# Shaping a nanobody against the fly protein GD24071

The target is GD24071, a protein from the fly group Cyclorrhapha; the sequence shown may be a single domain of it. The binder is a 116-residue nanobody. All structures and outcomes here come from computation, not from experiment.

Target sequence: MQNASQNYFQRLKRRMTRLFVTTRWDDTIKRLMGTIERLGGYTCKFGDDGVVTVSTVDRNKLRLVFKAHIIEMDGKILVDCRLSKGCGLEFKRRFIKIKNALEDIVLKGPTTWPIAIATNSVP

Starting nanobody: EVQLVESGGGLVQAGGSLRLFCAASGFTVSDELMAWLRQAPGKRREWVALILTETLKLYADSVKDRFTISRDNAKNTVSLQMNSLKPEDTAIYFCARIRNGKADLWGQGTQVTVSS

The two are predicted to dock like this:
């Protein structure tokens, strides 16, 4: 059942490479593409579906390709980055650099609220 | 009064070059995301090029390294330099303003026909 454990890990990785942001679509794509350009070593293509394909070579000289899609969901903008080719750990390392550079626009969601607070208001 | 007018289309032989122009009125092109799209007969309108800033430009894979999007802020125009043209580039070309990832304003287009 090694594939089942690997599939769970892959789904977890994909959830970690999504960012809700505070900026509108137009500013988000400028910030994202500006960050990728500043980090350097990337080639970008714009697809028919509005998905940006980002390519580079990892530190082991292997191709790394991921796709970035900027999507409106319920009045918020999502930056969804998905690995297309290459090493997952190298992809996550690069995603973390991108996320850190975008930190000022990343929505910080609340963690789970304590249930005790919600139940202590009985007269 | 907000308007985009494309020009520069025509008939050109395969391997040739053509430059399209887009004049904007009622808004400033440097404040916006601007794009070229095209529609070939019987096909959906497709993205060709997008200019985000003077140094951030995105192209469709089919035109990359052959087409260059530019803008002239003094003339308030956007242009598309098209080199090494192929019959597959035959289409009506539209200049567009992009907001929220979609074209919210475009002109009537300019026809480009590439003969073999």
């Amino acid at each position: 059942m090694q594939n089942a454990s690997q599939n769970y890990f892959q789904r977890l990785k994909r959830r970690m490479t999504r960012l809700f942001v505070t900026t509108r679509w137009d500013d988000t794509i400028k910030r994202l593409m500006g960050t990728i350009e500043r980090l350097g070593g990337y080639t970008c293509k714009f697809g028919d579906d509005g998905v940006v394909t980002v390519s580079t070579v990892d530190r082991n000289k292997l191709r790394l390709v991921f796709k970035a899609h900027i999507i409106e969901m319920d009045g918020k903008i999502l930056v969804d980055c998905r690995l297309s080719k290459g090493c997952g750990l190298e992809f996550k390392r690069r995603f973390i650099k991108i996320k850190n550079a975008l930190e000022d626009i990343v929505l910080k969601g609340p963690t789970t609220w304590p249930i005790a607070i919600a139940t202590n208001s009985v007269p | 009064e907000v308007q985009l007018v494309e020009s520069g289309g025509g008939l050109v032989q395969a391997g040739g070059s053509l430059r399209l122009f887009c004049a904007a009125s009622g808004f400033t092109v440097s404040d916006e995301l601007m794009a070229w799209l095209r529609q070939a007969p019987g096909k959906r309108r497709e993205w060709v090029a997008l200019i985000l800033t003077e140094t951030l430009k995105l192209y469709a894979d089919s035109v990359k390294d052959r087409f260059t999007i530019s803008r002239d802020n003094a003339k308030n125009t956007v242009s598309l330099q098209m080199n090494s043209l192929k019959p597959e580039d035959t289409a009506i070309y539209f200049c567009a303003r992009i907001r929220n990832g979609k074209a919210d304003l475009w002109g009537q287009g300019t026809q480009v026909t590439v003969s073999s």

Numbering runs sequentially along each chain, without an antibody scheme. The target site comprises a helical face (Trp25, Asp26, Ile29, Lys30, Met33, Gly34, Glu37), a strand from Thr43 to Gly47, and the loop residues Arg24 and Asp48.

Every change is made in the nanobody, and the contact partners named belong to the target. Each variant is built on, and compared with, the best design so far, called the parent sequence.

## L50I, L52K and I98M

In CDR2, Leu50 rests against target Phe46 and Leu52 against Met33, while Ile98 in CDR3 grazes Asp26. The variant is predicted to bind far worse and has no reliable pose. A charged lysine beside Met33 is a plausible cause, though three changes share the result.

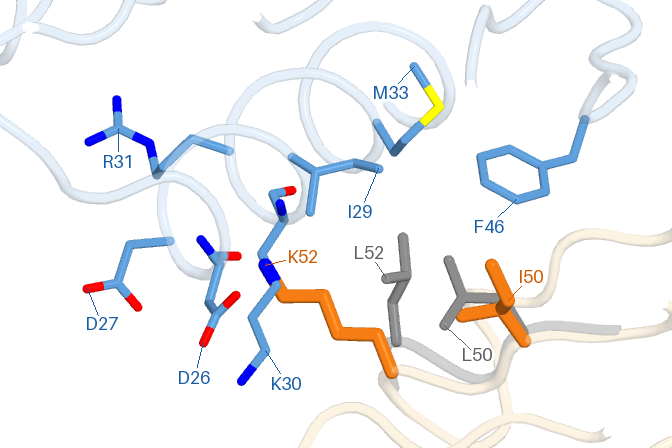
L52K and L50I overlaid on the parent pose near target Met33 and Phe46, with old side chains gray, new ones orange and target residues blue. The close-ups each come from a single predicted structure, whose polar contacts are dashed; the text follows the consensus of the predictions, so the two can differ.

## L52F, Y59F and G101V

Leu52 contacts Met33, Tyr59 brushes Lys45 and Phe46, and Gly101 just reaches Trp25. These changes are predicted to impair binding severely, leaving the placement uncertain. Phenylalanine and valine both add bulk and may crowd the interface.

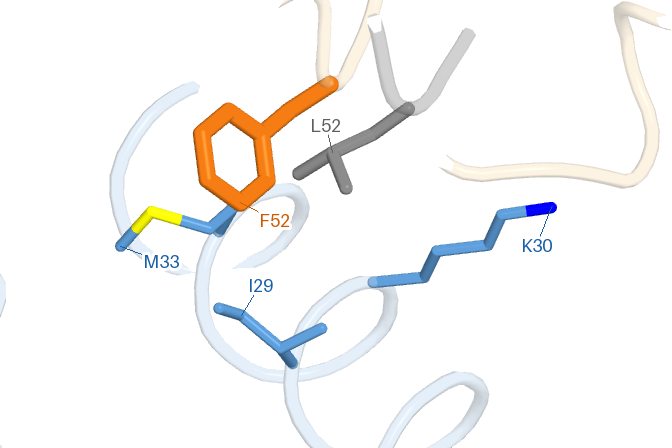
L52F beside target Ile29, Lys30 and Met33.

## L56V and N100H

Leu56 lies across Met33, Gly34 and Glu37 on the target helix, and Asn100 hydrogen-bonds to Asp26 through the backbone. The pair is predicted to destabilize the complex greatly, and no convincing arrangement emerges. Valine may be too short to span that stretch, or histidine may fit poorly.

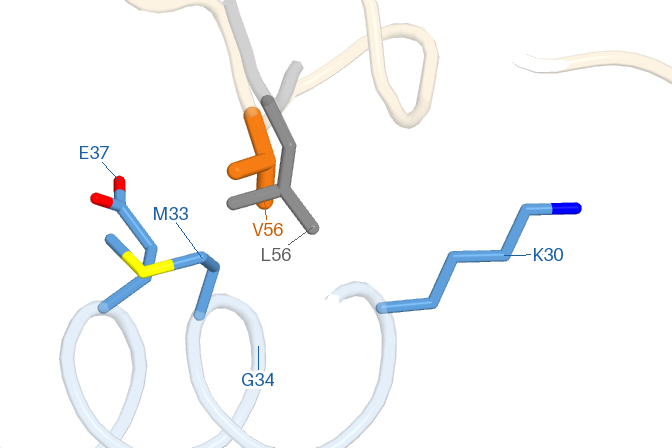
L56V beside target Met33, Gly34 and Glu37.

## I98V and N100D

Ile98 makes glancing contact with Asp26, the hydrogen-bond partner of Asn100. This variant is predicted to bind better and becomes the parent sequence. Val98 lightly touches Trp25 and Asp26, while Asp100 keeps the backbone hydrogen bond and adds a salt bridge to target Arg24. That charge pair probably outweighs repulsion from nearby Asp26, although valine may also contribute.

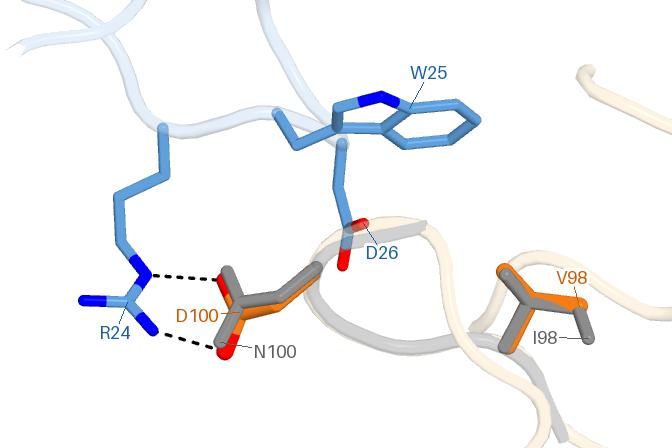
N100D and I98V near target Arg24, Trp25 and Asp26.

## L52V and Y59R

Leu52 now nestles against Ile29, Lys30 and Met33, and the backbone of Tyr59 hydrogen-bonds to that of Phe46. Replacing both is predicted to impair binding sharply, with no dependable pose. Valine may underfill the helical patch; arginine could in principle keep the backbone bond, so its role is unclear.

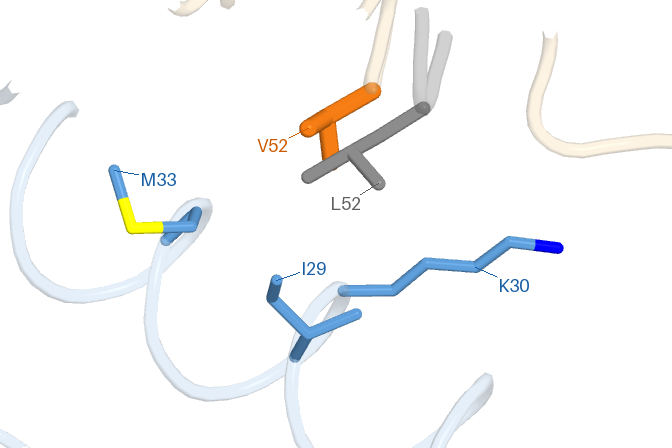
L52V beside target Ile29, Lys30 and Met33.

## L58I, V98I and R99A

Leu58 bridges Met33 on the helix and Phe46 on the strand, whereas Val98 and Arg99 only skim the region around Asp26. Much worse binding is predicted, and the nanobody finds no settled position. Ile98 is tolerated in the starting design, so suspicion falls on the altered branching at 58 or the loss of Arg99.

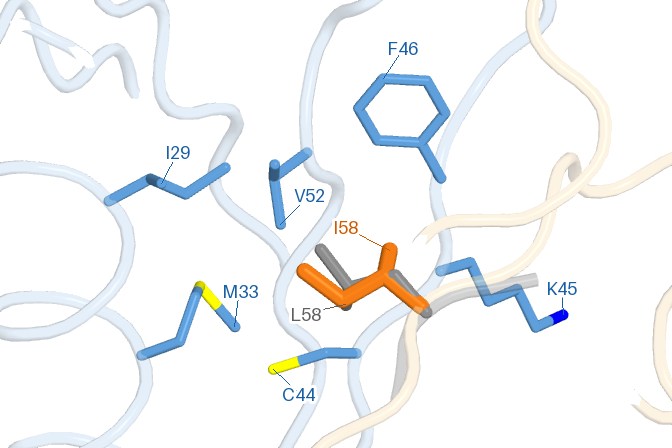
L58I near target Met33, Cys44 and Phe46.

## L33E and D100I

Leu33 in CDR1 sits against Trp25, Asp26 and Lys30, and Asp100 pairs with Arg24. Together the changes are predicted to destabilize the complex badly. No pose is trustworthy, but isoleucine cannot form the salt bridge, and glutamate would bring negative charge toward Asp26.

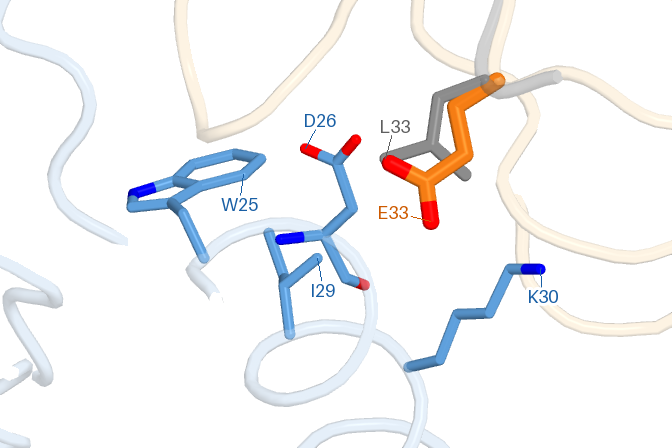
L33E overlaid on the parent pose near target Trp25, Asp26 and Lys30.

## L50W, T55Y and G101V

Leu50 meets Phe46, Thr55 grazes Glu37, and Gly101 lies at the edge of Trp25 and Asp26. The variant is predicted to bind far worse, without a well-defined placement. All three replacements are larger, which suggests crowding.

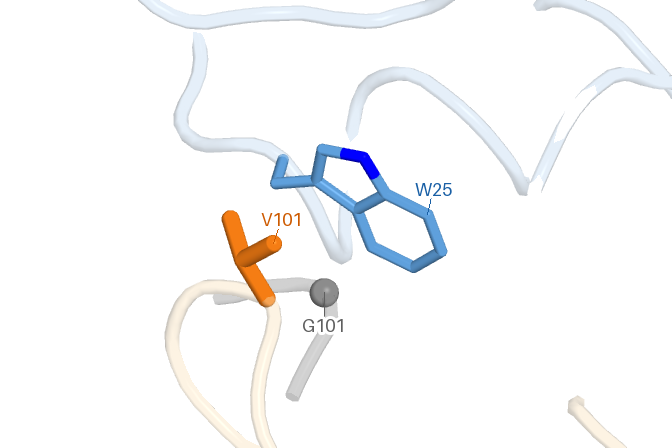
G101V overlaid on the parent pose beside target Trp25.

## L33Y, Y59E and V98Y

Leu33 and, more loosely, Val98 face Trp25 and Asp26, while Tyr59 bonds to the Phe46 backbone. This set is predicted to impair binding heavily, and the geometry becomes uncertain. Two new aromatic rings may be too much for the same end of the helix.

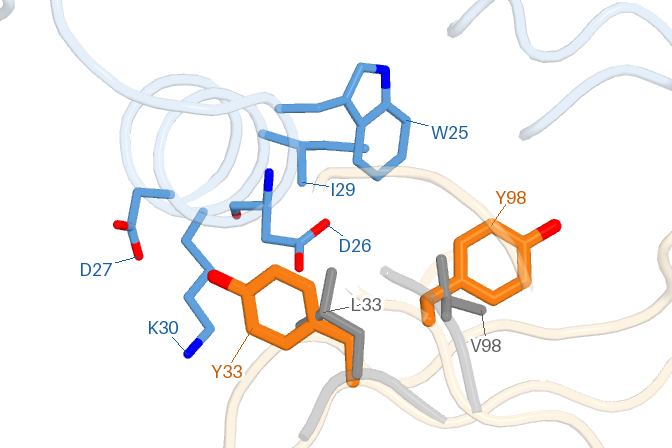
L33Y and V98Y overlaid on the parent pose near target Trp25, Asp26 and Lys30.

## T55P and D100N

Thr55 has a marginal contact with Glu37, and Asp100 engages Arg24 and Asp26. The variant is predicted to bind worse. Pro55 makes no lasting contact, and Asn100 retains the hydrogen bond to Asp26 but loses the salt bridge. This supports a role for negative charge at 100, although proline may also disturb CDR2.

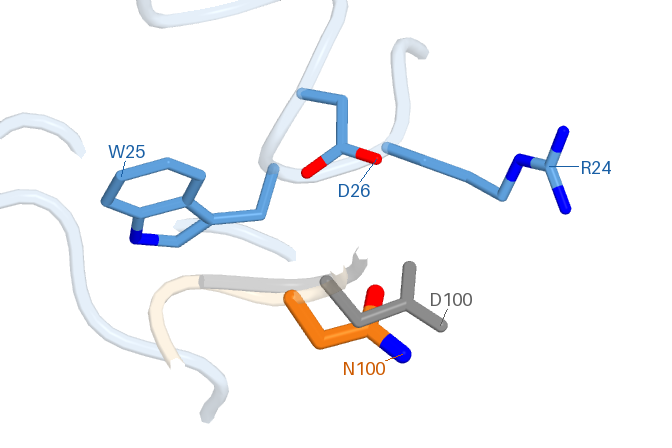
D100N near target Arg24, Trp25 and Asp26.

## T55I, V98T and G101N

All three original residues touch the target lightly: Thr55 at Glu37, and Val98 and Gly101 at Trp25 and Asp26. The changes are predicted to destabilize the complex considerably. Ile55 and Thr98 have no consistent partners, and Asn101 leans on Trp25 while nanobody Leu33 loses that contact. A side chain at 101 may shift how the loops sit.

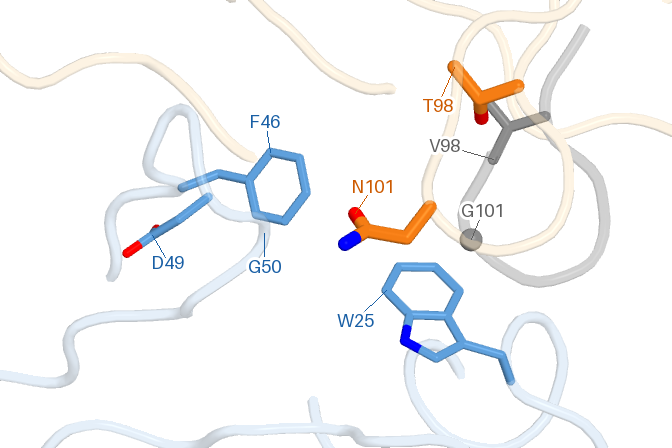
G101N and V98T with target Trp25 and Phe46.

## L33P and L58D

Leu33 covers Trp25, Asp26 and Lys30, and Leu58 lies against Met33 and Phe46. Far worse binding is predicted, with no credible pose. Aspartate would be costly to bury between hydrophobic residues, and proline may distort the backbone.

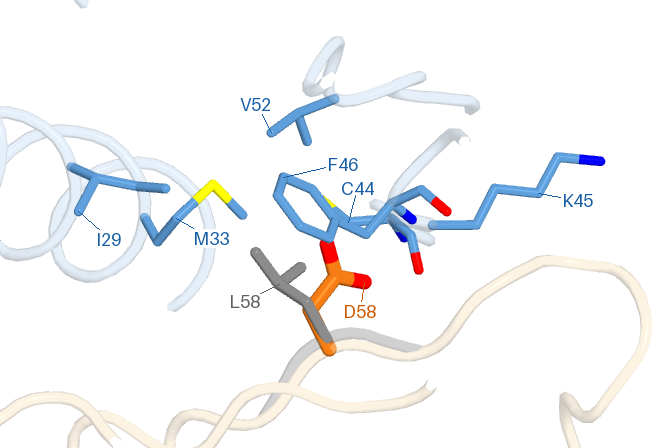
L58D overlaid on the parent pose near target Met33 and Phe46.

## L33N, L52M and R99Y

Leu33 and Leu52 together cover the helix from Trp25 to Met33, and Arg99 brushes Asp26. The combination is predicted to impair binding greatly, leaving the orientation unresolved. Polar asparagine and flexible methionine may both fit less snugly than leucine.

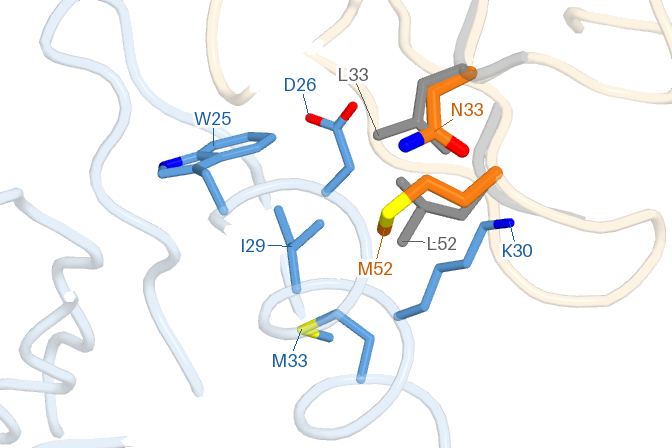
L52M and L33N overlaid on the parent pose near target Asp26, Lys30 and Met33.

## V29T, E32Y and L33I

In CDR1, Val29 and Glu32 have no persistent partners, while Leu33 contacts Trp25, Asp26 and Lys30. These changes are predicted to improve binding, and all three enter the parent sequence. Thr29 and Tyr32 also lack steady contacts, Ile33 keeps Asp26 and Lys30 but not Trp25, and nanobody Gly101 gains a backbone hydrogen bond to Asp26. The loops may settle differently, but no single change can be credited.

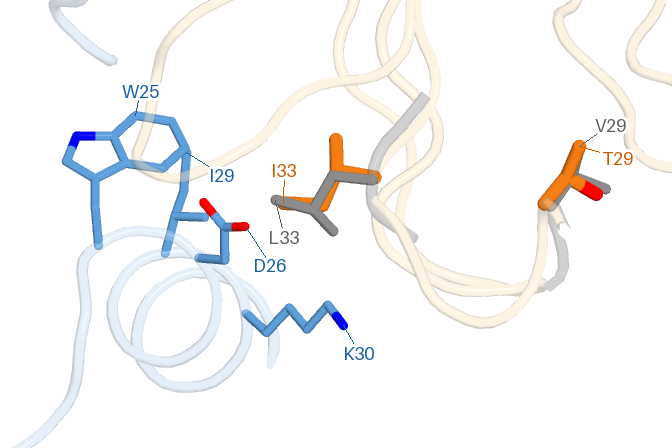
L33I and V29T with target Trp25, Asp26, Ile29 and Lys30.

## Y59M, D100W and G101Y

Tyr59 bonds to the Phe46 backbone, Asp100 and Gly101 both hydrogen-bond to Asp26, and Asp100 also pairs with Arg24. The variant is predicted to bind much worse and cannot be placed reliably. The aromatic pair removes the charge partner of Arg24 and probably overfills the space.

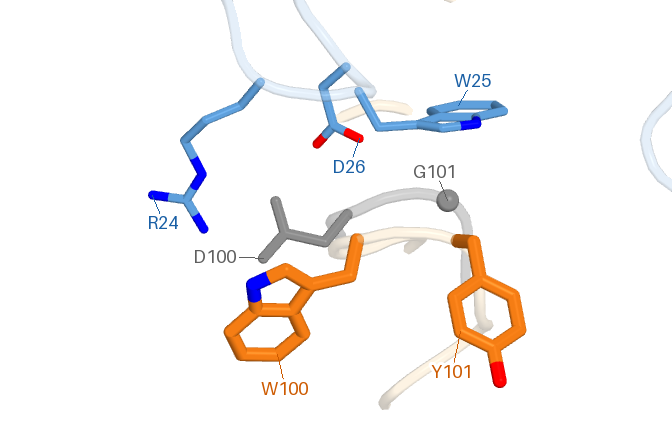
D100W and G101Y overlaid on the parent pose near target Arg24, Trp25 and Asp26.

## L52I and L58E

Leu52 touches Ile29 and Met33, and Leu58 touches Met33, Cys44 and Phe46. Changing both is predicted to destabilize the complex severely, with no clear pose remaining. Like aspartate earlier, glutamate at 58 would put charge on a nonpolar patch, which may mask any effect of Ile52.

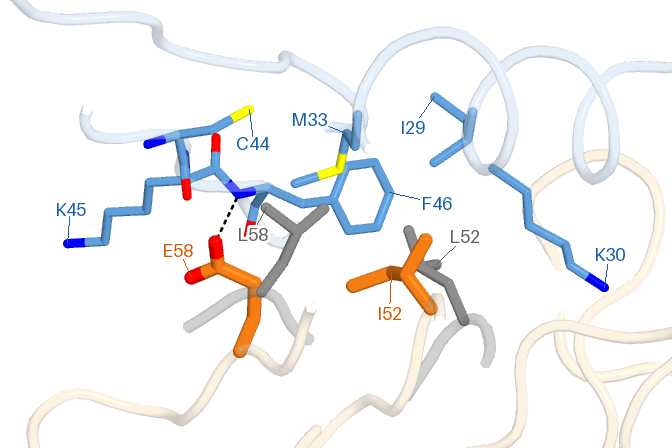
L58E and L52I near target Ile29, Met33, Cys44 and Phe46.

## L50Q, D100G and G101P

Leu50 packs against Phe46, while Asp100 and Gly101 hold the Arg24 and Asp26 end of the site. The three changes are predicted to impair binding drastically, and the pose is left in doubt. Glutamine is polar, glycine cannot form the salt bridge, and proline lacks a backbone NH to donate, so each could contribute.

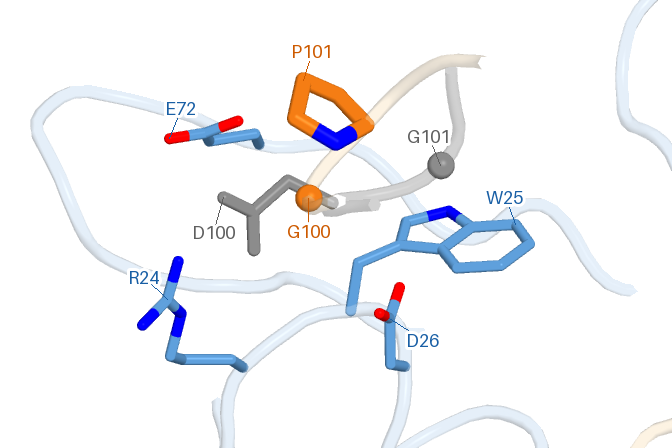
G101P and D100G overlaid on the parent pose near target Arg24, Trp25 and Asp26.

## What this target asks of a binder

The best design carries V29T, E32Y, L33I, I98V and N100D. It has a confidently modelled interface and is predicted to bind far better than the starting nanobody.

Final nanobody: EVQLVESGGGLVQAGGSLRLFCAASGFTTSDYIMAWLRQAPGKRREWVALILTETLKLYADSVKDRFTISRDNAKNTVSLQMNSLKPEDTAIYFCARVRDGKADLWGQGTQVTVSS

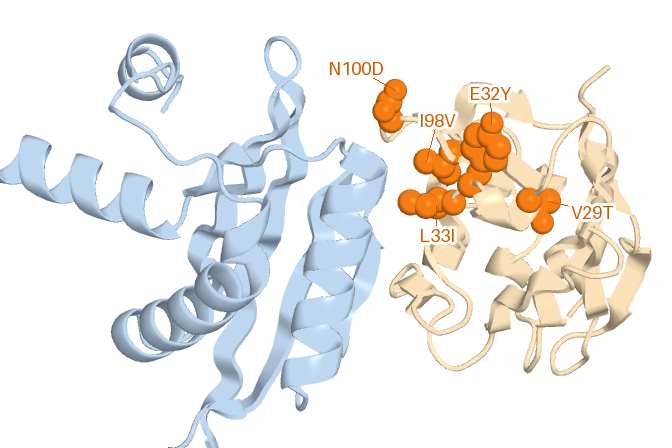
The final complex, with the target pale blue, the nanobody pale orange and side chains that differ from the start as orange spheres.

The predictions favor a hydrophobic center, with nanobody leucines 50, 52, 56 and 58 and framework Trp47 covering the target surface around Met33 and Phe46. Beside it, nanobody Tyr59 bonds to the Phe46 backbone and Asp61 pairs with target Lys45.

At the other end, they favor a branched aliphatic residue at nanobody position 33 against target Asp26 and Lys30, aspartate at 100 for target Arg24, and glycine at 101 to approach Asp26 closely.

They disfavor charged or polar residues in place of the central leucines, added bulk at 100 or 101, and loss of the negative charge at 100. Even conservative replacements of those leucines appear only in variants predicted to bind far worse. Because every variant combines changes, these preferences remain inferences about individual positions.